The target is a bacterial dinitrogenase iron-molybdenum cofactor biosynthesis protein, or possibly one domain of it. The site is a largely helical surface with an adjoining loop, and the binder is a nanobody (VHH).

Target sequence: MKVIVTSEGKNLDSKVDQRFGRAKYFMLVDTDTMEYQVIDNEAVSQGGGAGVKAAQITIDSGAKVLLTGNVGPNAYEVLKSGGMDIIVGVNGTIREAIQKFKSGELKSEGGPNVASHHGLQ

Starting nanobody: QVQLVESGGGLVRTGGSLRLSCAASGSTEGIIFMKWYRQAPGLQREWIATIYRRRGPEYASSVEGRFTGSRENEETVYLYLNNLEPEDTAVYYCEVFNVFELKYYWGQGTQVTVSS

Predicted complex (target, then binder):
């Protein structure tokens, strides 16, 4: 299964990036092989709409599941519409996050975990 | 505003084939995938396919192997219906989500009828 994780760095020992729209990288990981691909987040430099653009990148990657820290309500709607399963509140390293996902320890949230009315869209 | 027009439906015998099309017009820049649904009489709409712009289509298990989606361009997608069965009789709808407007759009649907 392909999973995408927001990451502060370019390897599996990097920390999960807590901001979805402004994450430094997306790590596209095959959970069966642990092979991965690093995708630069071109949305990181955008003013408004970074979350929406990051969601476009995520959907276009082919991943089925997103692991991340926080997602604003606009980005969440785009991801959901694109058929993504969204798991928020994920921390630790990419490797630890993937392991928790594979074990069934992580569960999808019912909605966004960052209040959009505080400036993230 | 996005307008969607489905076409290509019709009456076909069991085992036959049809090509459906969905054409979007208007403010289409926010469309990054297009979905096909169907609704048989008395049933809920059923998702059947998603056509992405940068990866291969996804299909519901009920149609995988018989239906093939493709993209002609950013605004137009096709759904090829092969080996049709009476259970495939439904109105087929195209749906888009415009990511900049955060709004769903549906077409009017195109009827597919599969006779014995």
């Amino acid at each position: 299964m392909k999973v995408i994780v927001t990451s502060e760095g370019k390897n599996l020992d990097s920390k999960v990036d807590q901001r979805f729209g402004r994450a430094k990288y997306f790590m596209l990981v095959d959970t069966d092989t642990m092979e991965y691909q690093v995708i630069d987040n071109e949305a990181v430099s955008q003013g408004g709409g970074a979350g929406v653009k990051a969601a476009q990148i995520t959907i276009d990657s082919g991943a089925k599941v997103l692991l991340t820290g926080n997602v604003g309500p606009n980005a969440y709607e785009v991801l959901k519409s694109g058929g993504m399963d969204i798991i928020v509140g994920v921390n630790g390293t990419i490797r630890e996050a993937i392991q928790k996902f594979k074990s069934g320890e992580l569960k999808s949230e019912g909605g966004p975990n960052v209040a959009s009315h505080h400036g993230l869209q | 505003q996005v307008q969607l027009v489905e076409s290509g439906g019709g009456l076909v015998r069991t085992g036959g084939s049809l090509r459906l099309s969905c054409a979007a017009s208007g403010s289409t820049e926010g469309i990054i995938f297009m979905k096909w649904y169907r609704q048989a009489p008395g049933l809920q709409r059923e998702w059947i396919a998603t056509i992405y712009r940068r990866r291969g289509p996804e299909y519901a298990s009920s149609v995988e192997g018989r239906f093939t989606g493709s993209r002609e361009n950013e605004e137009t997608v096709y759904l090829y219906l092969n080996n049709l069965e009476p259970e495939d009789t439904a109105v087929y709808y195209c749906e888009v989500f415009n990511v900049f407007e955060l709004k769903y759009y549906w077409g009017q649907g195109t009827q597919v009828t599969v006779s014995s």

Residues are numbered sequentially along each chain, not by an antibody scheme. On the target, Val52, Gln56, Ile59, Asp60, Asn74, Glu77, Val78, Ser81 and Gly82 lie in helices, and Gly62, Ala63 and Lys64 in the loop. All structures and effects described here are computed rather than measured, and real binding may differ. Each design is made from, and compared with, the parent sequence, meaning the best one so far. Swaps always refer to nanobody residues.

## Design 1: Leu102Val

Leu102Val, in CDR3, is predicted to destabilize the complex. The parent's leucine rests against target Asn74, whereas the variant cannot be docked with confidence. Valine is also hydrophobic but is shorter, and may not reach the helix.

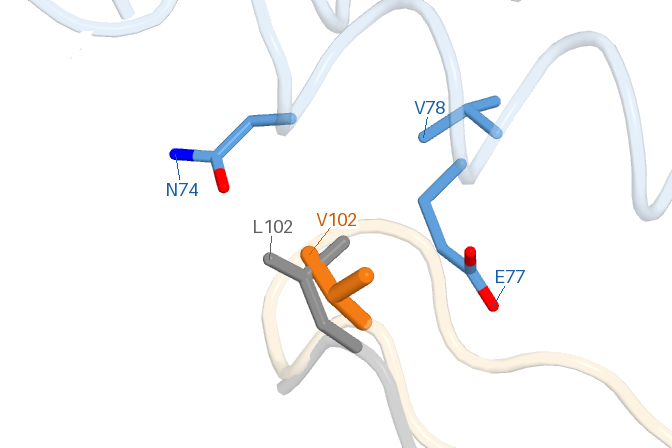
Leu102Val overlaid on the parent's pose near target Asn74, Glu77 and Val78, with the old side chain in gray, the new one in orange and target residues in blue. Dashes in these pictures mark polar contacts in a single prediction; the text goes by what most predictions agree on, which may be fewer bonds.

## Design 2: Tyr52Ser

A less stable complex is predicted for Tyr52Ser, in CDR2. The tyrosine lies against target Ile59, and with serine no reliable binding pose emerges. A small polar side chain probably cannot replace the ring as a cover for this hydrophobic residue.

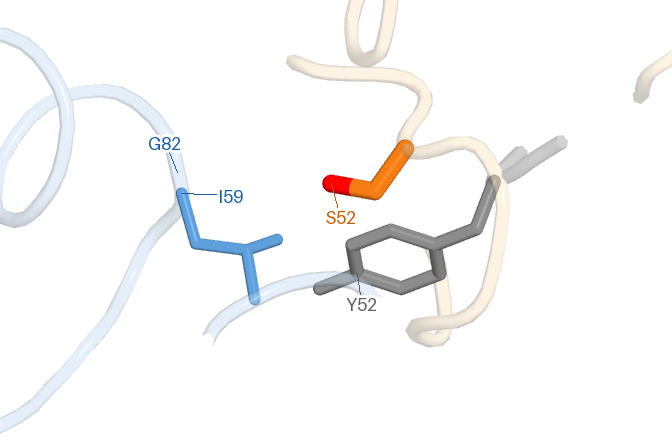
Tyr52Ser beside target Ile59 and Gly82.

## Design 3: Leu102Tyr

Leu102Tyr is predicted to destabilize the complex. The leucine's contact with target Asn74 has no clear counterpart, as the variant's placement is uncertain. With both a smaller and a larger residue faring poorly, the fit here may depend on leucine's particular shape.

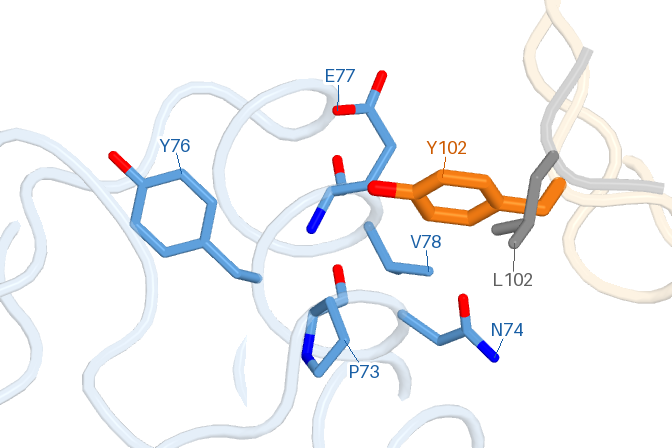
Leu102Tyr superimposed on the parent's pose, with target Asn74, Tyr76, Glu77 and Val78.

## Design 4: Arg55His

The CDR2 swap Arg55His lowers the predicted stability of the complex. Arginine lies against Gly62 in the target's loop, but the histidine variant has no well-defined pose. Histidine is shorter and mostly uncharged, so lost reach or lost charge could be responsible.

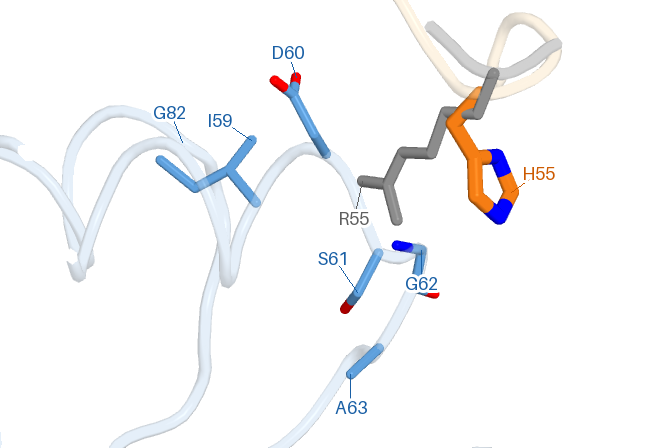
Arg55His set on the parent's pose, near target Asp60, Gly62 and Ala63.

## Design 5: Phe100Trp

With Phe100Trp, in CDR3, the complex is predicted to be destabilized. Phenylalanine contacts target Val52 and Lys53, while the tryptophan variant is not reliably positioned. The larger double ring may be hard to accommodate against this helix. The starting nanobody remains the parent sequence.

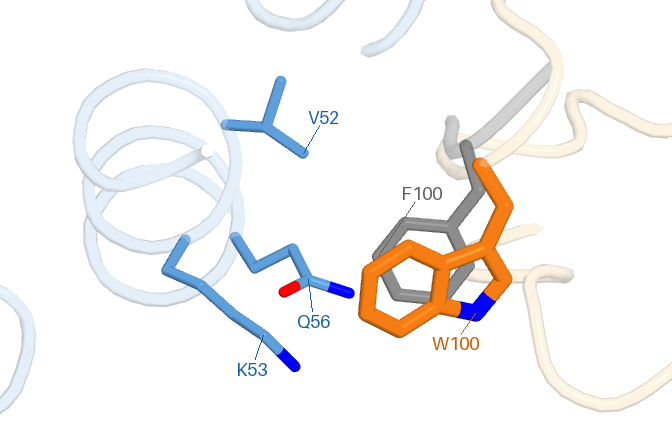
Phe100Trp overlaid on the parent's pose, with target Val52, Lys53 and Gln56.

## Design 6: Met34Lys+Phe97Leu

Met34Lys+Phe97Leu is predicted to stabilize the complex greatly, and becomes the parent sequence. Position 34, in CDR1, has no persistent target contact before or after. In CDR3, Phe97 spans target Glu77, Val78 and Ser81, whereas Leu97 touches only Val78. Nanobody Tyr104, already hydrogen-bonded to Glu77, now also packs against it. The smaller leucine may let its neighbor settle onto the helix, but neither swap is tested alone, so the gain belongs to the pair.

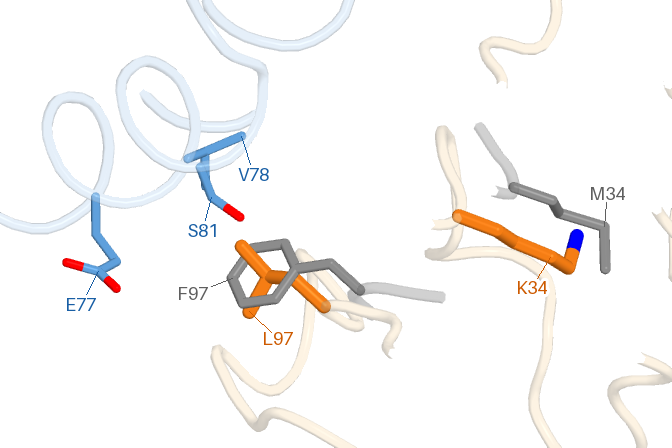
Met34Lys+Phe97Leu, with target Glu77, Val78 and Ser81.

## Design 7: Thr50Trp

Thr50Trp, in CDR2, is predicted to destabilize the complex severely. Threonine makes no lasting contact with the target, and the variant yields no dependable pose, so the contacts do not explain the loss. The new side chain might disturb neighboring nanobody residues.

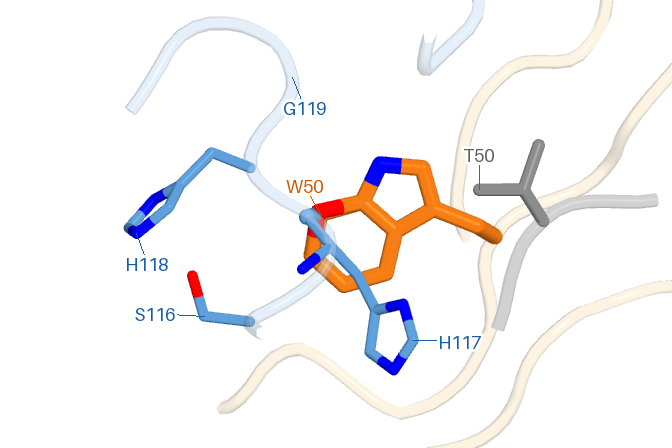
Thr50Trp, with target Ser116, His117, His118 and Gly119.

## Design 8: Phe33Ser

A large loss of stability is predicted for Phe33Ser, in CDR1. The ring covers target Ile59, Ser81 and Gly82, while serine instead hydrogen-bonds to the side chain and backbone of Ser81. Nanobody Tyr52 moves from Ile59 to target Gly83, whose backbone also bonds to Arg55. Meanwhile, Ile32 loses target Gln56, and Lys35 loses its bond to Ser81. The new hydrogen bonds apparently do not make up for the lost hydrophobic packing and the rearrangement around it.

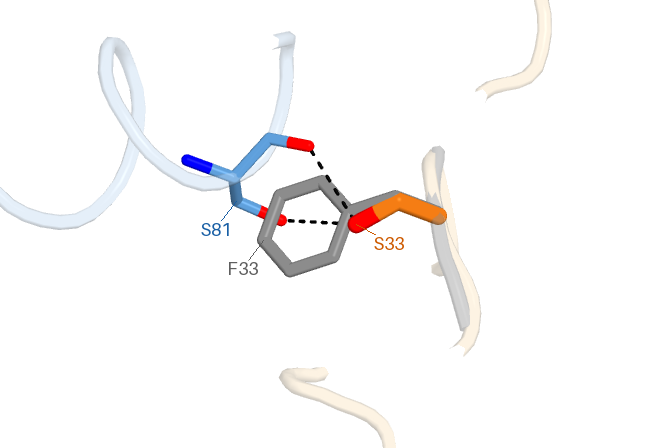
Phe33Ser beside target Ser81, with the parent nanobody laid onto the variant's pose.

## Design 9: Arg53Leu

Arg53Leu, in CDR2, is predicted to destabilize the complex strongly. Arginine forms a salt bridge with target Asp60, and the leucine variant finds no convincing pose. A nonpolar side chain cannot pair with the carboxylate, which suggests that this charge pair helps anchor the nanobody.

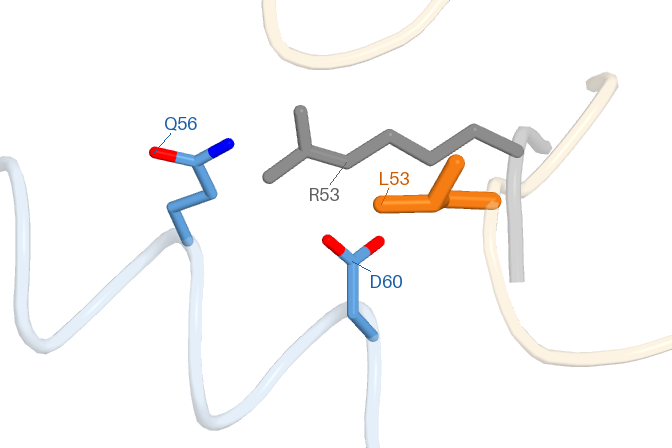
Arg53Leu beside target Gln56 and Asp60.

## Design 10: Leu102His

The complex is predicted to be far less stable with Leu102His. Leucine still packs against target Asn74 in the parent sequence, and its replacement again leaves the pose unresolved. Although histidine could in principle hydrogen-bond to asparagine, the results with valine, tyrosine and histidine together suggest a need for an aliphatic side chain of leucine's length.

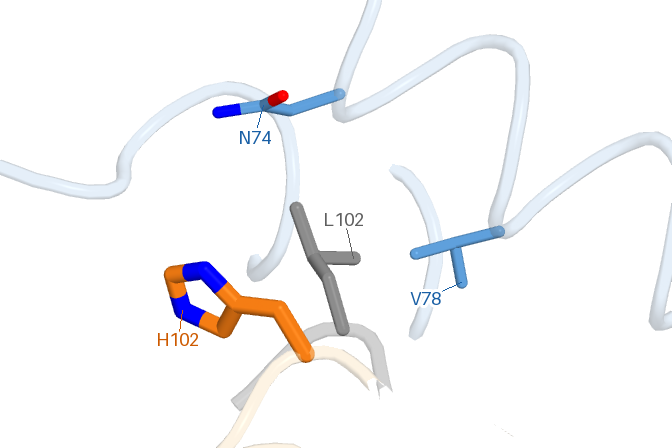
Leu102His superimposed on the parent's pose, with target Asn74 and Val78.

## Design 11: Thr50Glu

Thr50Glu brings a large predicted destabilization. As with tryptophan, there is no steady threonine contact to lose and no trustworthy variant pose to inspect. Both replacements are longer than threonine but otherwise very different, so limited room is a possible common cause.

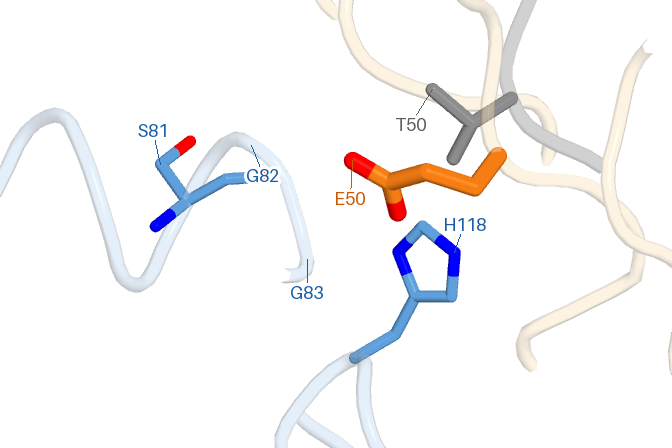
Thr50Glu set on the parent's pose, near target Ser81, Gly82, Gly83 and His118.

## Design 12: Val99Leu

Val99Leu, in CDR3, is predicted to leave the stability of the complex essentially unchanged, and is not adopted. Valine touches target Val52, Gln56 and Val78. Leucine keeps Gln56 and Val78, while nanobody Leu102 takes over the contact with Val52. The extra bulk seems to redistribute the packing without improving it.

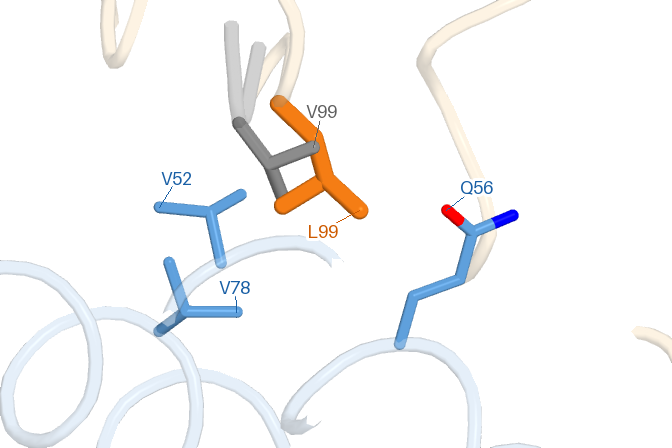
Val99Leu among target Val52, Gln56 and Val78.

## Design 13: Phe33Arg+Tyr104Met

Phe33Arg+Tyr104Met is predicted to destabilize the complex heavily. In the parent sequence, Phe33 covers target Ile59, Ser81 and Gly82, and Tyr104 in CDR3 hydrogen-bonds to Glu77 while lying against Glu77 and Ser81. The variant cannot be placed reliably. Arginine brings charge to a largely nonpolar patch and methionine lacks the hydroxyl, so either swap or both could be responsible.

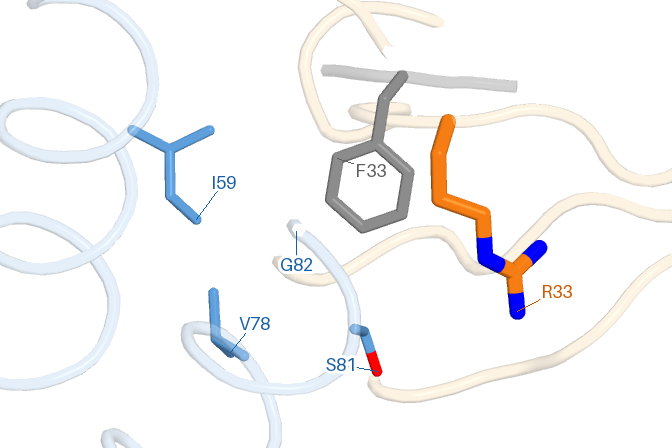
The Phe33Arg swap, with target Ile59, Val78, Ser81 and Gly82.

## Design 14: Phe33Tyr+Tyr104Arg

Predicted stability falls with Phe33Tyr+Tyr104Arg. Tyr33 retains target Ser81 and Gly82 but loses Ile59, and nanobody Val99 loses target Gln56. Arg104 replaces the tyrosine's interactions with a salt bridge to Glu77 and a hydrogen bond to Ser81. These polar gains appear insufficient to offset the lost packing, although the effects of the two swaps cannot be separated.

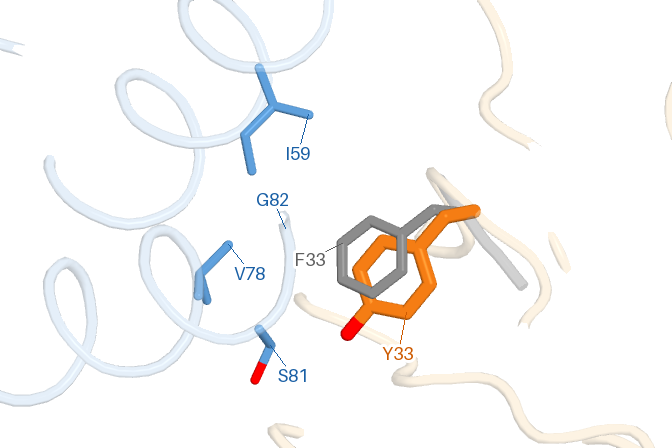
The Phe33Tyr swap, with target Ile59, Val78, Ser81 and Gly82.

## Design 15: Lys35Glu

Lys35Glu, in CDR1, is predicted to destabilize the complex sharply. Lysine hydrogen-bonds to the backbone of target Ser81, presumably at the carbonyl oxygen, and the glutamate variant has no settled pose. A carboxylate cannot donate that bond and would probably be repelled by the oxygen.

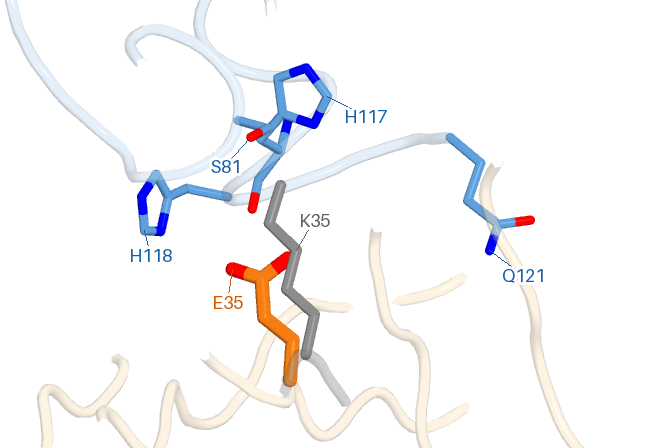
Lys35Glu near target Ser81, His117, His118 and Gln121.

## Design 16: Lys35Met

Lys35Met is also predicted to destabilize the complex, though less than glutamate does. Methionine gives up the bond to the Ser81 backbone and leans on His118, near the target's C-terminus. Nanobody Tyr37 gains a hydrogen bond to the backbone of target His117, and Tyr104 gains one to Ser81, without making good the loss. Both swaps at position 35 point to a preference for a positively charged donor.

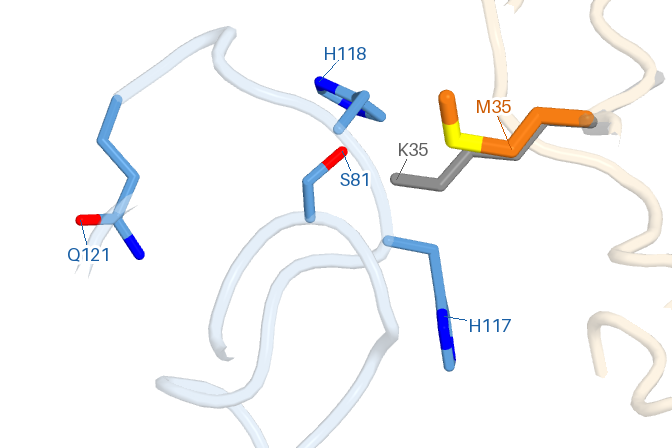
Lys35Met near target Ser81, His117, His118 and Gln121.

## Design 17: Tyr52Phe

Tyr52Phe is predicted to stabilize the complex and is carried into the parent sequence. By this stage the tyrosine both contacts target Ile59 and hydrogen-bonds to the backbone of Gly82. Phenylalanine keeps Ile59 and packs against Gly82 instead. Taken with the serine result, this suggests that the ring is what matters, and that the hydroxyl's bond may not repay the cost of removing it from water.

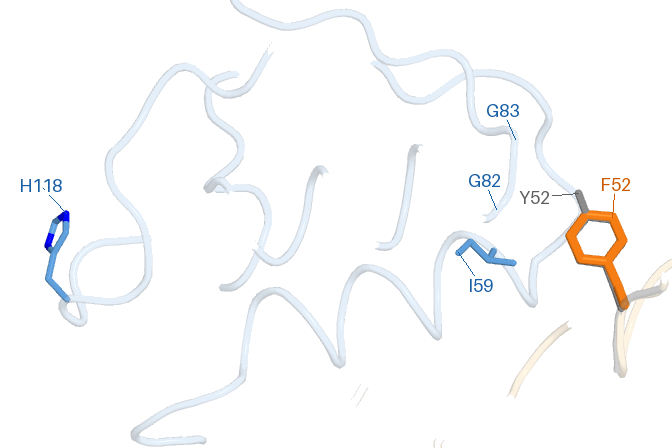
Tyr52Phe, with target Ile59, Gly82, Gly83 and His118.

## Design 18: Tyr104Ile

A destabilized complex is predicted for Tyr104Ile. Tyrosine hydrogen-bonds to target Glu77 and lies along Glu77 and Ser81, whereas isoleucine makes no consistent target contact. A new bond from nanobody Arg55 to the backbone of target Gly82 does not compensate. This single swap supports a role for tyrosine's reach and hydroxyl, which the earlier paired swaps could not establish.

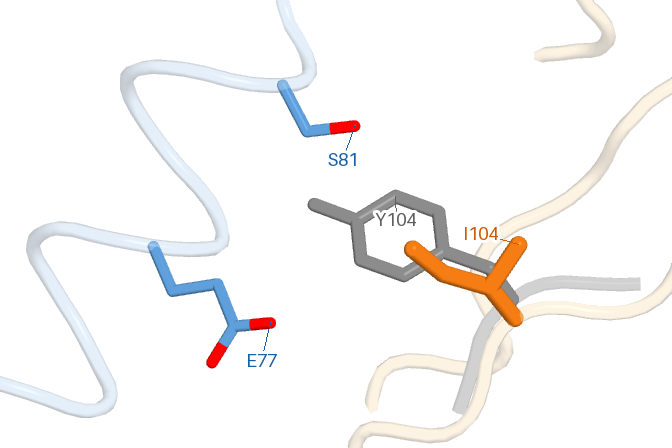
Tyr104Ile beside target Glu77 and Ser81.

## Design 19: Val99Thr

Val99Thr is predicted to stabilize the complex, and is kept. Valine packs against target Val52, Gln56 and Val78. Threonine loses Val52 but retains Val78 and hydrogen-bonds to Gln56. It is nearly the same shape as valine, with a hydroxyl in place of one methyl group. Since the larger leucine changes little, the gain probably comes from matching a spot that is polar on one side and nonpolar on the other.

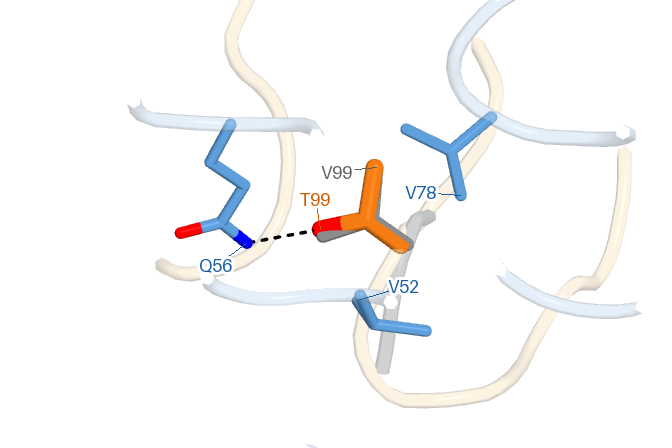
Val99Thr among target Val52, Gln56 and Val78.

## Final sequence and preferences of the site

The best design is Met34Lys+Tyr52Phe+Phe97Leu+Val99Thr. It has a confidently modelled interface and is predicted to form a far more stable complex than the starting nanobody.

Final nanobody: QVQLVESGGGLVRTGGSLRLSCAASGSTEGIIFKKWYRQAPGLQREWIATIFRRRGPEYASSVEGRFTGSRENEETVYLYLNNLEPEDTAVYYCEVLNTFELKYYWGQGTQVTVSS

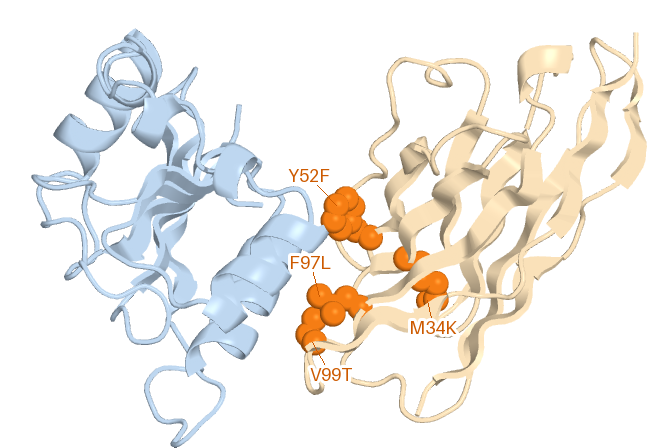
The whole final complex, with the target in pale blue, the nanobody in pale orange and the side chains that differ from the start as orange spheres.

The predictions favor a hydrophobic center with well-placed polar groups around it. Nanobody Phe33 and Phe52 supply aromatic rings over target Ile59 and Gly82, with Ile32 also against Ile59. Target Val78 is met by Leu97, whose benefit is seen only together with Lys34, and by Thr99, whose small size and hydroxyl also suit Gln56. Against target Asn74, leucine is preferred at position 102 over every alternative tried.

Around this center, the predictions favor Arg53 paired with target Asp60, which Arg54 also bridges, and Arg55 reaching the loop at Gly62 and Ala63. They also favor a lysine at position 35 to bond to the backbone of target Ser81, and a tyrosine at 104 to both bond to and pack against Glu77.

The changes to avoid, on these predictions, are trading the rings at nanobody positions 33 or 52 for serine, removing the positive charge at 35, 53 or 55, shortening Tyr104 to a nonpolar residue, and enlarging Thr50 or Phe100. A new hydrogen bond is favored where the main hydrophobic packing survives, as with Thr99, but not where it displaces that packing, as with Ser33.